# Mutating a nanobody against YbeD

The target was YbeD from *Piscirickettsia*; the sequence used may be one domain of the protein.

Target sequence: MKTDNFKELLEENYTWPAEYPFKFIVPKDQIDLVLALFPEQMVKQTPSKKGNYISISCKKWVQSSEAVLALYEQAAQIQGLISL

Starting nanobody (VHH): QVQLVETGGGLVQPGGSLRLSCTASGFSSRTPAMYWVRQAPGKGLEWLSGIILRIYRISYARSVKGRFTISRDNAKNTLYLQMNSLQPDDTAVYFCVKVVADDDGEWFEFYWGQGTQVTVSS

The predicted pose of the binder on its target:
């Protein structure tokens, strides 16, 4: 399925540990939950024009493809989160 | 001018299936994601499933996981949603949404189709 294909692409394109670019969009009232996934990291936040959504970009050092996948699984639990 | 056109909605019996299509035009290669979103009568928007092109991933909301399948035909620039095991609470207007963003994260926008009605009723 799609998780298996993504892991294969990660292994083909990265040698771990590596810097991985995470990108999400969330409703503004969910921002703290997303920021908790990136403690002590430089996170770029960009609000939408109307301010109802915030775009999050973070290049995070990760130890493995499994760590990348785990973060996406944690993020998917956040209501209204959109992965980019 | 960006246009998204949804088709394939209609009336279906509980347990039935429908396939929605969304044809996009006017977009460049700066499309990190496309989504299906629905709005049931009197309710807010529910983001159902997306193809995240930057990372070649597909997502599903828990409410539709295992029943709905998103796919894309790149040659036709068309996004699909195969909906199986439909129940009355799947009744809604279904929208195709294109997310456009720059590489630097300085802006993003949502582009919406007009929607297609799906009604699940005996």
């Amino acid at each position: 399925m799609k998780t298996d294909n993504f892991k294969e692409l990660l292994e083909e394109n990265y040698t771990w540990p590596a810097e991985y670019p995470f990108k999400f969009i969330v409703p503004k009232d969910q921002i703290d939950l997303v920021l908790a996934l990136f403690p002590e990291q430089m996170v770029k936040q960009t609000p939408s024009k109307k301010g109802n959504y915030i775009s999050i970009s973070c290049k995070k050092w990760v130890q493995s493809s499994e760590a990348v996948l785990a973060l996406y699984e944690q993020a998917a639990q956040i209501q209204g989160l959109i992965s980019l | 001018q960006v246009q998204l056109v949804e088709t394939g909605g209609g009336l279906v019996q509980p347990g039935g299936s429908l396939r929605l299509s969304c044809t996009a035009s006017g977009f460049s290669s700066r499309t990190p994601a496309m989504y299906w979103v629905r709005q049931a009568p009197g309710k807010g928007l529910e983001w159902l499933s997306g193809i995240i092109l930057r990372i070649y991933r597909i997502s599903y909301a828990r409410s539709v996981k295992g029943r709905f399948t998103i796919s894309r035909d790149n040659a036709k620039n068309t996004l699909y949603l195969q909906m199986n095991s439909l129940q009355p609470d799947d009744t809604a207007v279904y929208f195709c949404v294109k997310v456009v963003a720059d590489d630097d994260g300085e802006w993003f926008e949502f582009y919406w189709g007009q929607g297609t009605q799906v009604t699940v009723s005996s």

The target site spanned helices (including F6, L69, Y72 and E73), strands (including K23, I25, K44, T46 and Y53) and the C-terminal residues I82, S83 and L84. Numbering is sequential along each chain, without an antibody scheme.

The structures were computed rather than measured, so every effect on binding is a prediction. Each step mutated the best design so far, called the reference, and was compared with it. Mutations were carried forward only where stated.

## Step 1: I55L + R57K + D103N

I55L + R57K + D103N left computed binding about the same. In CDR2, L55 packed against target F6 and Y72 as isoleucine had. K57 only grazed target F6, giving up arginine's packing and its salt bridge to target E73. In CDR3, N103 kept the hydrogen bond to target K23, plausibly because that bond used the binder's backbone.

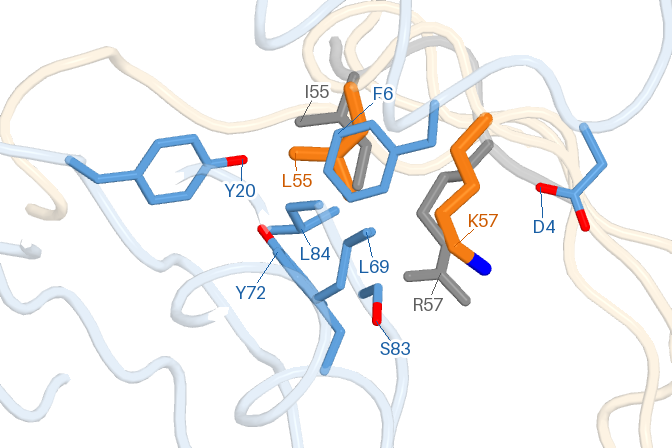
I55L and R57K near target F6, Y20 and Y72, with old side chains gray, new ones orange and target residues blue. Only one of the repeated predictions is pictured each time, with dashes for its possible hydrogen bonds; some don't hold up in repeat predictions, and the text doesn't count them.

## Step 2: R57W

With R57W, the modelled interaction was essentially unchanged. Tryptophan lay against target F6, L69, Y72 and E73 but could not form the salt bridge. Nearby, binder I52 reached target Y72, and binder R54 left the similarly charged target K23. Broader packing may have offset the lost charge pair.

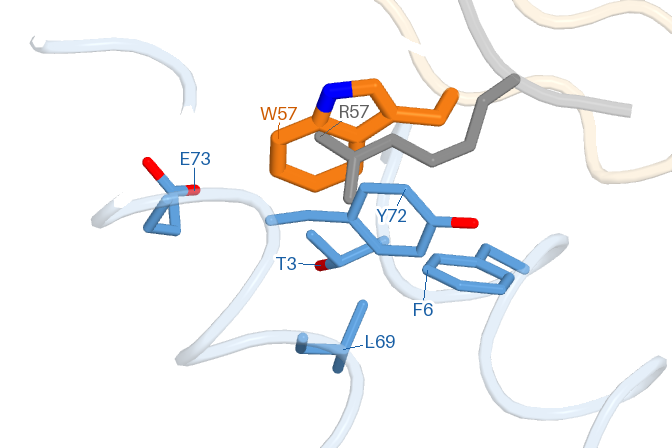
R57W beside target F6, L69, Y72 and E73.

## Step 3: P32A

P32A improved the modelled interface and entered the reference. This CDR1 proline had rested on target L84, which alanine scarcely reached, and binder Y56 also lost its packing with target L9. These contacts do not explain the gain, although removing proline's ring may have relaxed the loop.

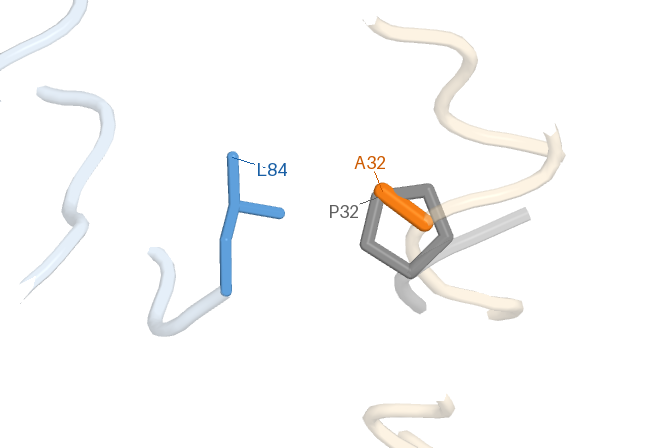
P32A next to target L84.

## Step 4: F108Y

Computed binding went down sharply with F108Y. The CDR3 phenylalanine had nestled among target I25, P47, S48, Y53, I54 and S55, whereas the variant could not be placed reliably. Tyrosine adds only a hydroxyl, suggesting that this patch lacked either room or a hydrogen-bond partner for it.

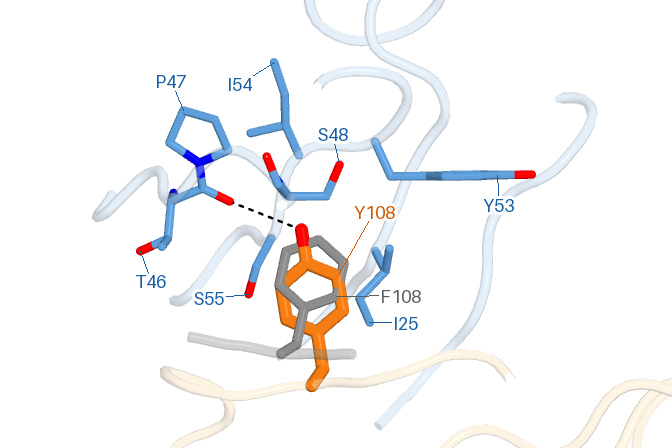
F108Y among target I25, P47, Y53 and S55.

## Step 5: V99T

V99T was strongly disfavored by the calculation. Valine, at the start of CDR3, had packed against target L84; with threonine, no dependable binding arrangement emerged. The two side chains are similar in shape, so the likely problem was a polar hydroxyl replacing a methyl in hydrophobic surroundings.

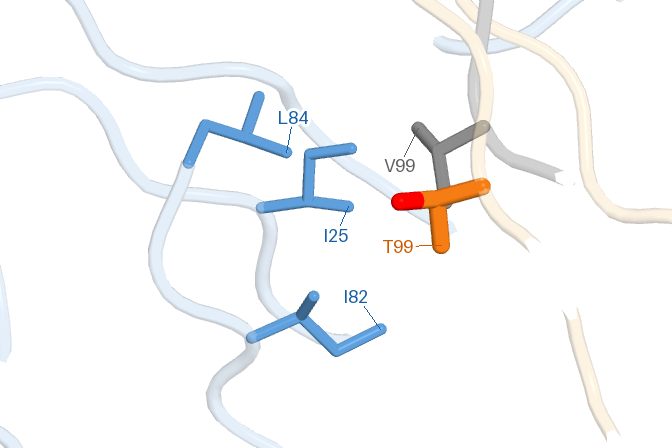
V99T near target I25, I82 and L84.

## Step 6: I52N + E106D + F110P

The modelled interaction got weaker with I52N + E106D + F110P. Where isoleucine had packed against target S83 and L84, N52 hydrogen-bonded to their backbone. In CDR3, D106 lost the salt bridge to target K44, and P110 kept target Y53 but lost I25 and I82. Backbone bonds from binder D104 and G105 also vanished. A disturbed CDR3 is a plausible cause, but no mutation was tested alone.

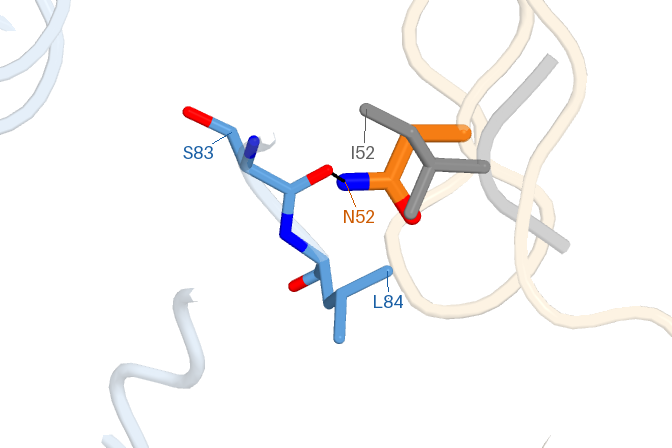
I52N beside target S83 and L84.

## Step 7: F108T

F108T had a large negative predicted effect. The model no longer settled on a credible complex. Small, polar threonine probably could not cover the surface between target I25, P47 and Y53 that the ring had occupied. Together with F108Y, this suggests that both size and nonpolar character mattered.

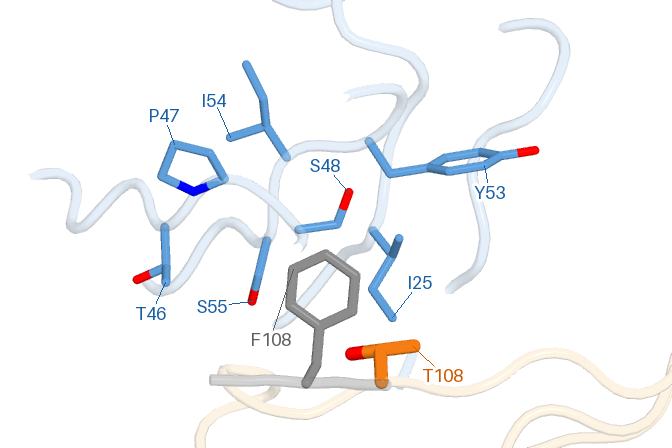
F108T with target I25, P47, Y53 and S55.

## Step 8: A33D + V99T + G105A

After A33D + V99T + G105A, the modelled interface deteriorated severely. In the reference, binder A33 and V99 lay by target L84, and the G105 backbone bonded to target T46. The variant's placement was uncertain. V99T alone had already been very costly, so little can be inferred about the other two mutations.

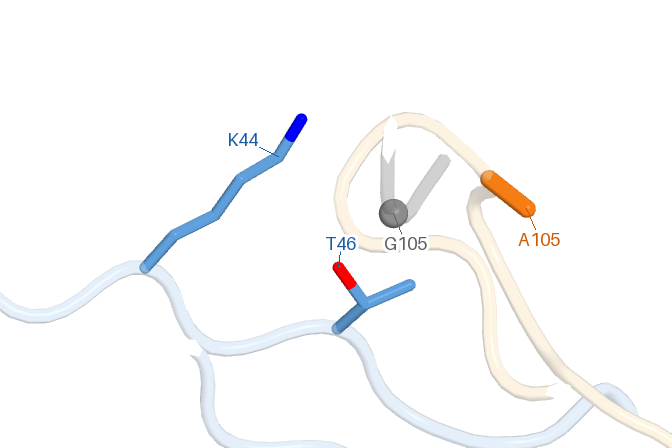
G105A near target K44 and T46, with the variant laid onto the earlier design's pose.

## Step 9: S59I

S59I sent computed binding steeply down. This CDR2 serine had no persistent target contact, yet the variant gave no trustworthy pose. The contacts offer no explanation; a bulkier, branched side chain might have crowded its neighbors.

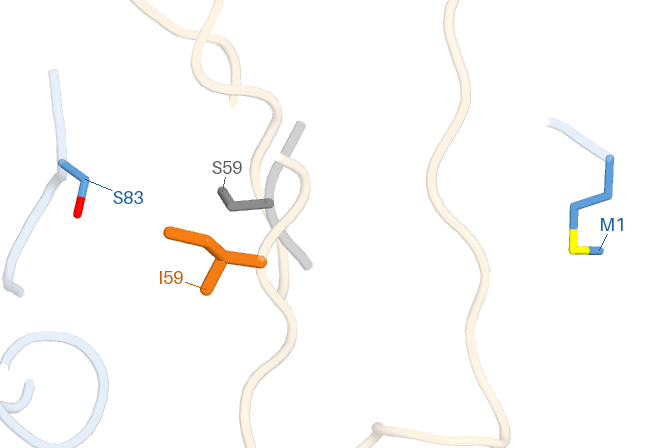
S59I with target M1 and S83.

## Step 10: E109I

The predicted effect of E109I was negative. The CDR3 glutamate had just brushed target K49, and isoleucine made no lasting contact. Opposite charges attract even without a close salt bridge, so removing the acid may have cost a loose electrostatic interaction.

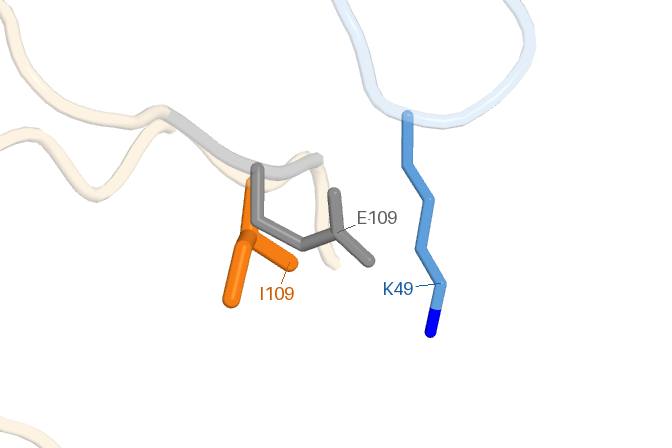
E109I near target K49.

## Step 11: R57Y

R57Y strengthened the modelled interaction and joined P32A in the reference. Arginine had packed against target F6 and Y72, by then without its salt bridge. Tyrosine covered these plus target L69 and E73, and hydrogen-bonded to E73. In CDR1, T31 gained packing with target K23 and L84, and A33 with L84. Tryptophan had covered the same helical patch in an earlier reference without benefit, so the hydroxyl's bond may have made the difference.

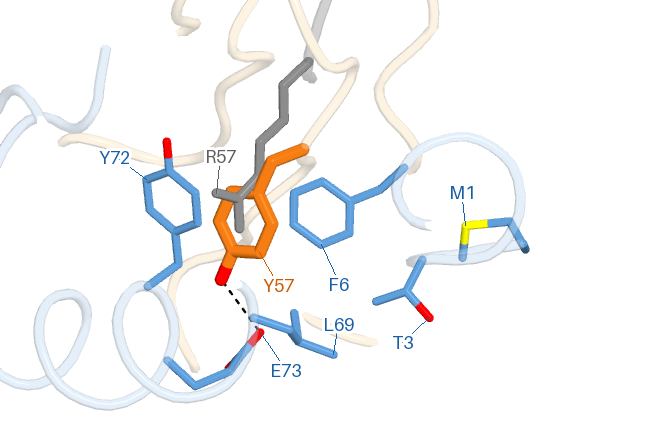
R57Y among target F6, L69, Y72 and E73.

## Step 12: V99Y

The calculation heavily disfavored V99Y. Valine had fitted against target I82 and L84, whereas tyrosine met I25 and L84. The nanobody shifted, its T31 and A33 lost their packing, and its R54 approached the positive target K23. The ring was probably too large here, just as threonine seemed too polar.

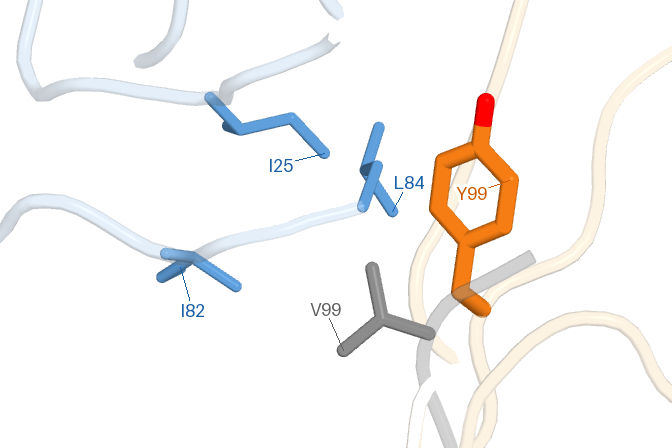
V99Y beside target I25, I82 and L84.

## Step 13: A33T + Y56F + Y57L

A33T + Y56F + Y57L made the modelled interaction much weaker. F56 gained packing with target L9, but T33 hardly reached target L84. Of the former Y57 contacts, L57 retained only target Y72. Losing the ring and its hydrogen bond is a reasonable suspect, although the three effects cannot be separated.

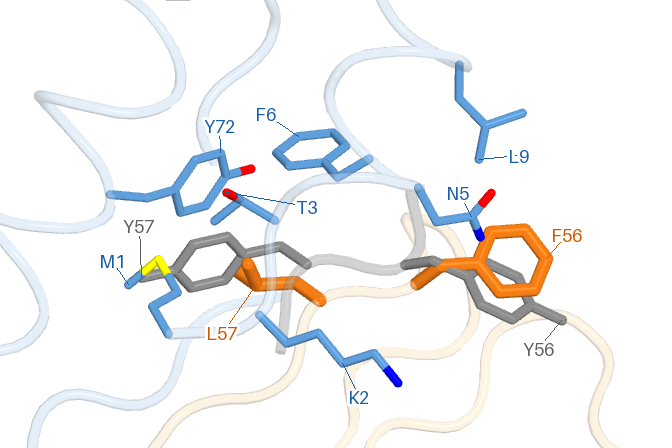
Y57L and Y56F near target F6, L9 and Y72.

## Step 14: I55Y + Y57N + F108N

Computed binding fell far below the reference with I55Y + Y57N + F108N. No reliable complex remained to inspect. Binder I55 and Y57 had covered target F6 and Y72, while F108 lay on the strands, so both surfaces were affected. Given the earlier substitutions at binder position 108, F108N may have been sufficient.

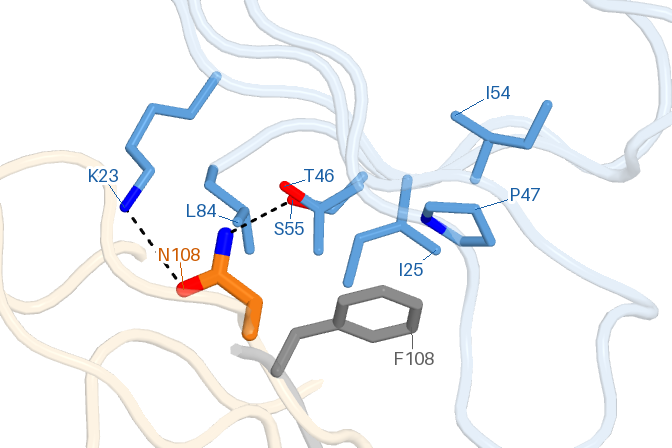
F108N among target I25, T46, P47 and S55.

## Step 15: D104E + G105S + E106A

The modelled interface deteriorated greatly with D104E + G105S + E106A. This CDR3 stretch had made backbone hydrogen bonds to target K44 and T46, plus a salt bridge to K44. All were lost, although A106 packed against target T46. Binder F108 and F110 also shed some packing, suggesting that this stretch helped position the rings.

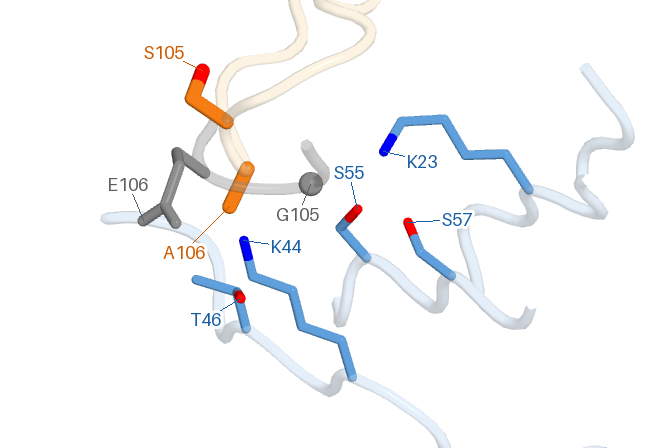
G105S and E106A near target K23, K44 and T46.

## Step 16: D102E

For D102E, the predicted effect was strongly negative. The backbone hydrogen bond from this CDR3 position to target K23 gave way to a glancing contact, and binder T31 and A33 lost their packing. Since charge was conserved, the extra methylene may have altered the loop's shape.

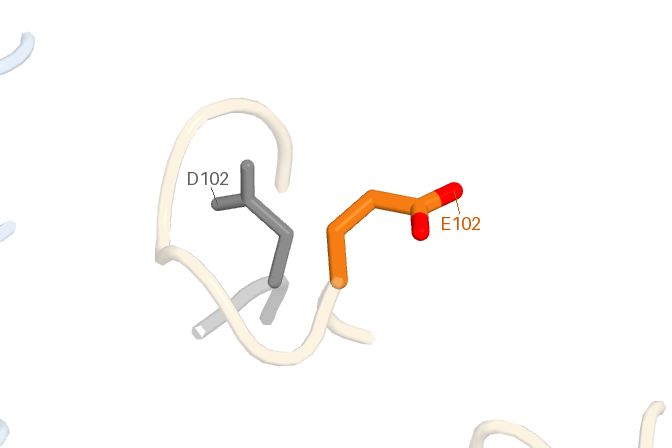
D102E, with no target residue close enough to be drawn.

## Step 17: R30G + I52V + E106D

Computed binding went up with R30G + I52V + E106D, and all three passed into the reference. Binder position 30 had no stable target contact before or after. V52 kept target S83 and L84 but released Y72, while binder R54 and I55 gained packing with target Y20. D106 preserved the salt bridge to target K44, unlike in step 6. The smaller valine may have let CDR2 settle differently, but no single mutation can take the credit.

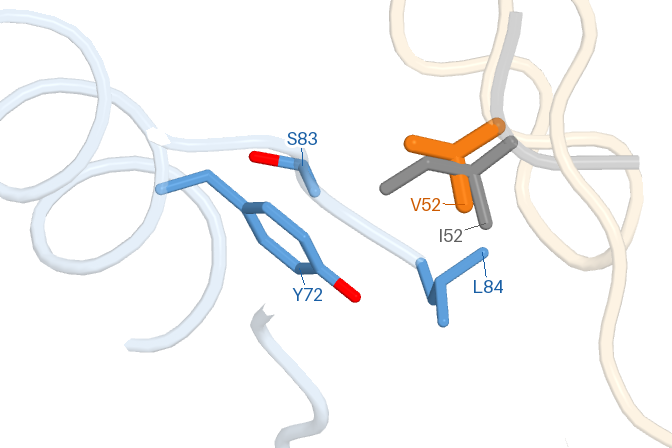
I52V beside target Y72, S83 and L84.

## Step 18: A101F

A101F weakened the modelled interaction considerably. The CDR3 alanine had only skimmed target K23 and L84, and phenylalanine packed against both. However, binder T31 lost those same partners, and binder R54 lost target Y20. The ring probably displaced useful contacts, and a new salt bridge between binder E109 and target K49 evidently did not compensate.

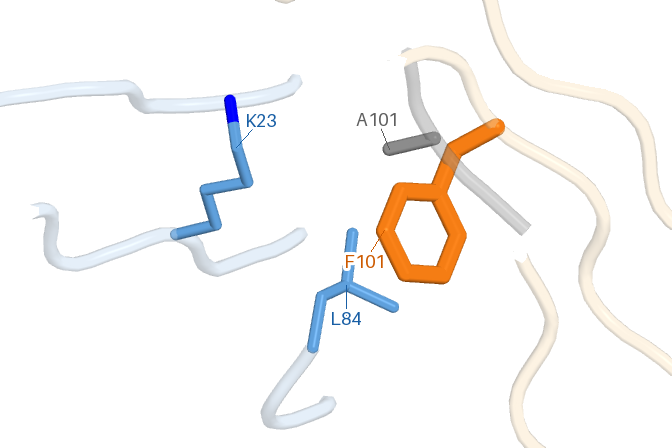
A101F next to target K23 and L84.

## What the predictions favor

The best design came from step 17 and carried R30G + P32A + I52V + R57Y + E106D. Its predicted binding was far better than that of the start, and its interface was modelled with confidence.

Final nanobody: QVQLVETGGGLVQPGGSLRLSCTASGFSSGTAAMYWVRQAPGKGLEWLSGIVLRIYYISYARSVKGRFTISRDNAKNTLYLQMNSLQPDDTAVYFCVKVVADDDGDWFEFYWGQGTQVTVSS

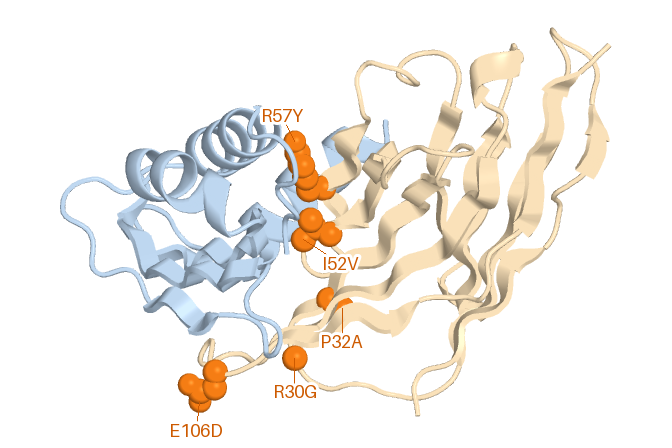
The final complex, with the target pale blue, the binder pale orange and side chains that differ from the start as orange spheres.

Against the target's helices, the predictions favor tyrosine at binder position 57, combining broad packing with a hydrogen bond to target E73, alongside an aliphatic residue at binder position 55. Around the target's C-terminus, they favor compact nonpolar side chains such as binder A33, V52 and V99. Binder T31 and W47 add packing there, while Y35 and R54 bond to the target's backbone.

Along the strands, the favored binder has phenylalanines at 108 and 110, an intact D102–G105 stretch whose backbone bonds to target K23, K44 and T46, and an acid at 106 paired with target K44.

In the binder, the predictions argue against polar replacements at 99 or 108, large rings at 99 or 101, and lengthening D102. They also caution against isoleucine in place of S59 or E109, even though those residues made little direct contact with the target.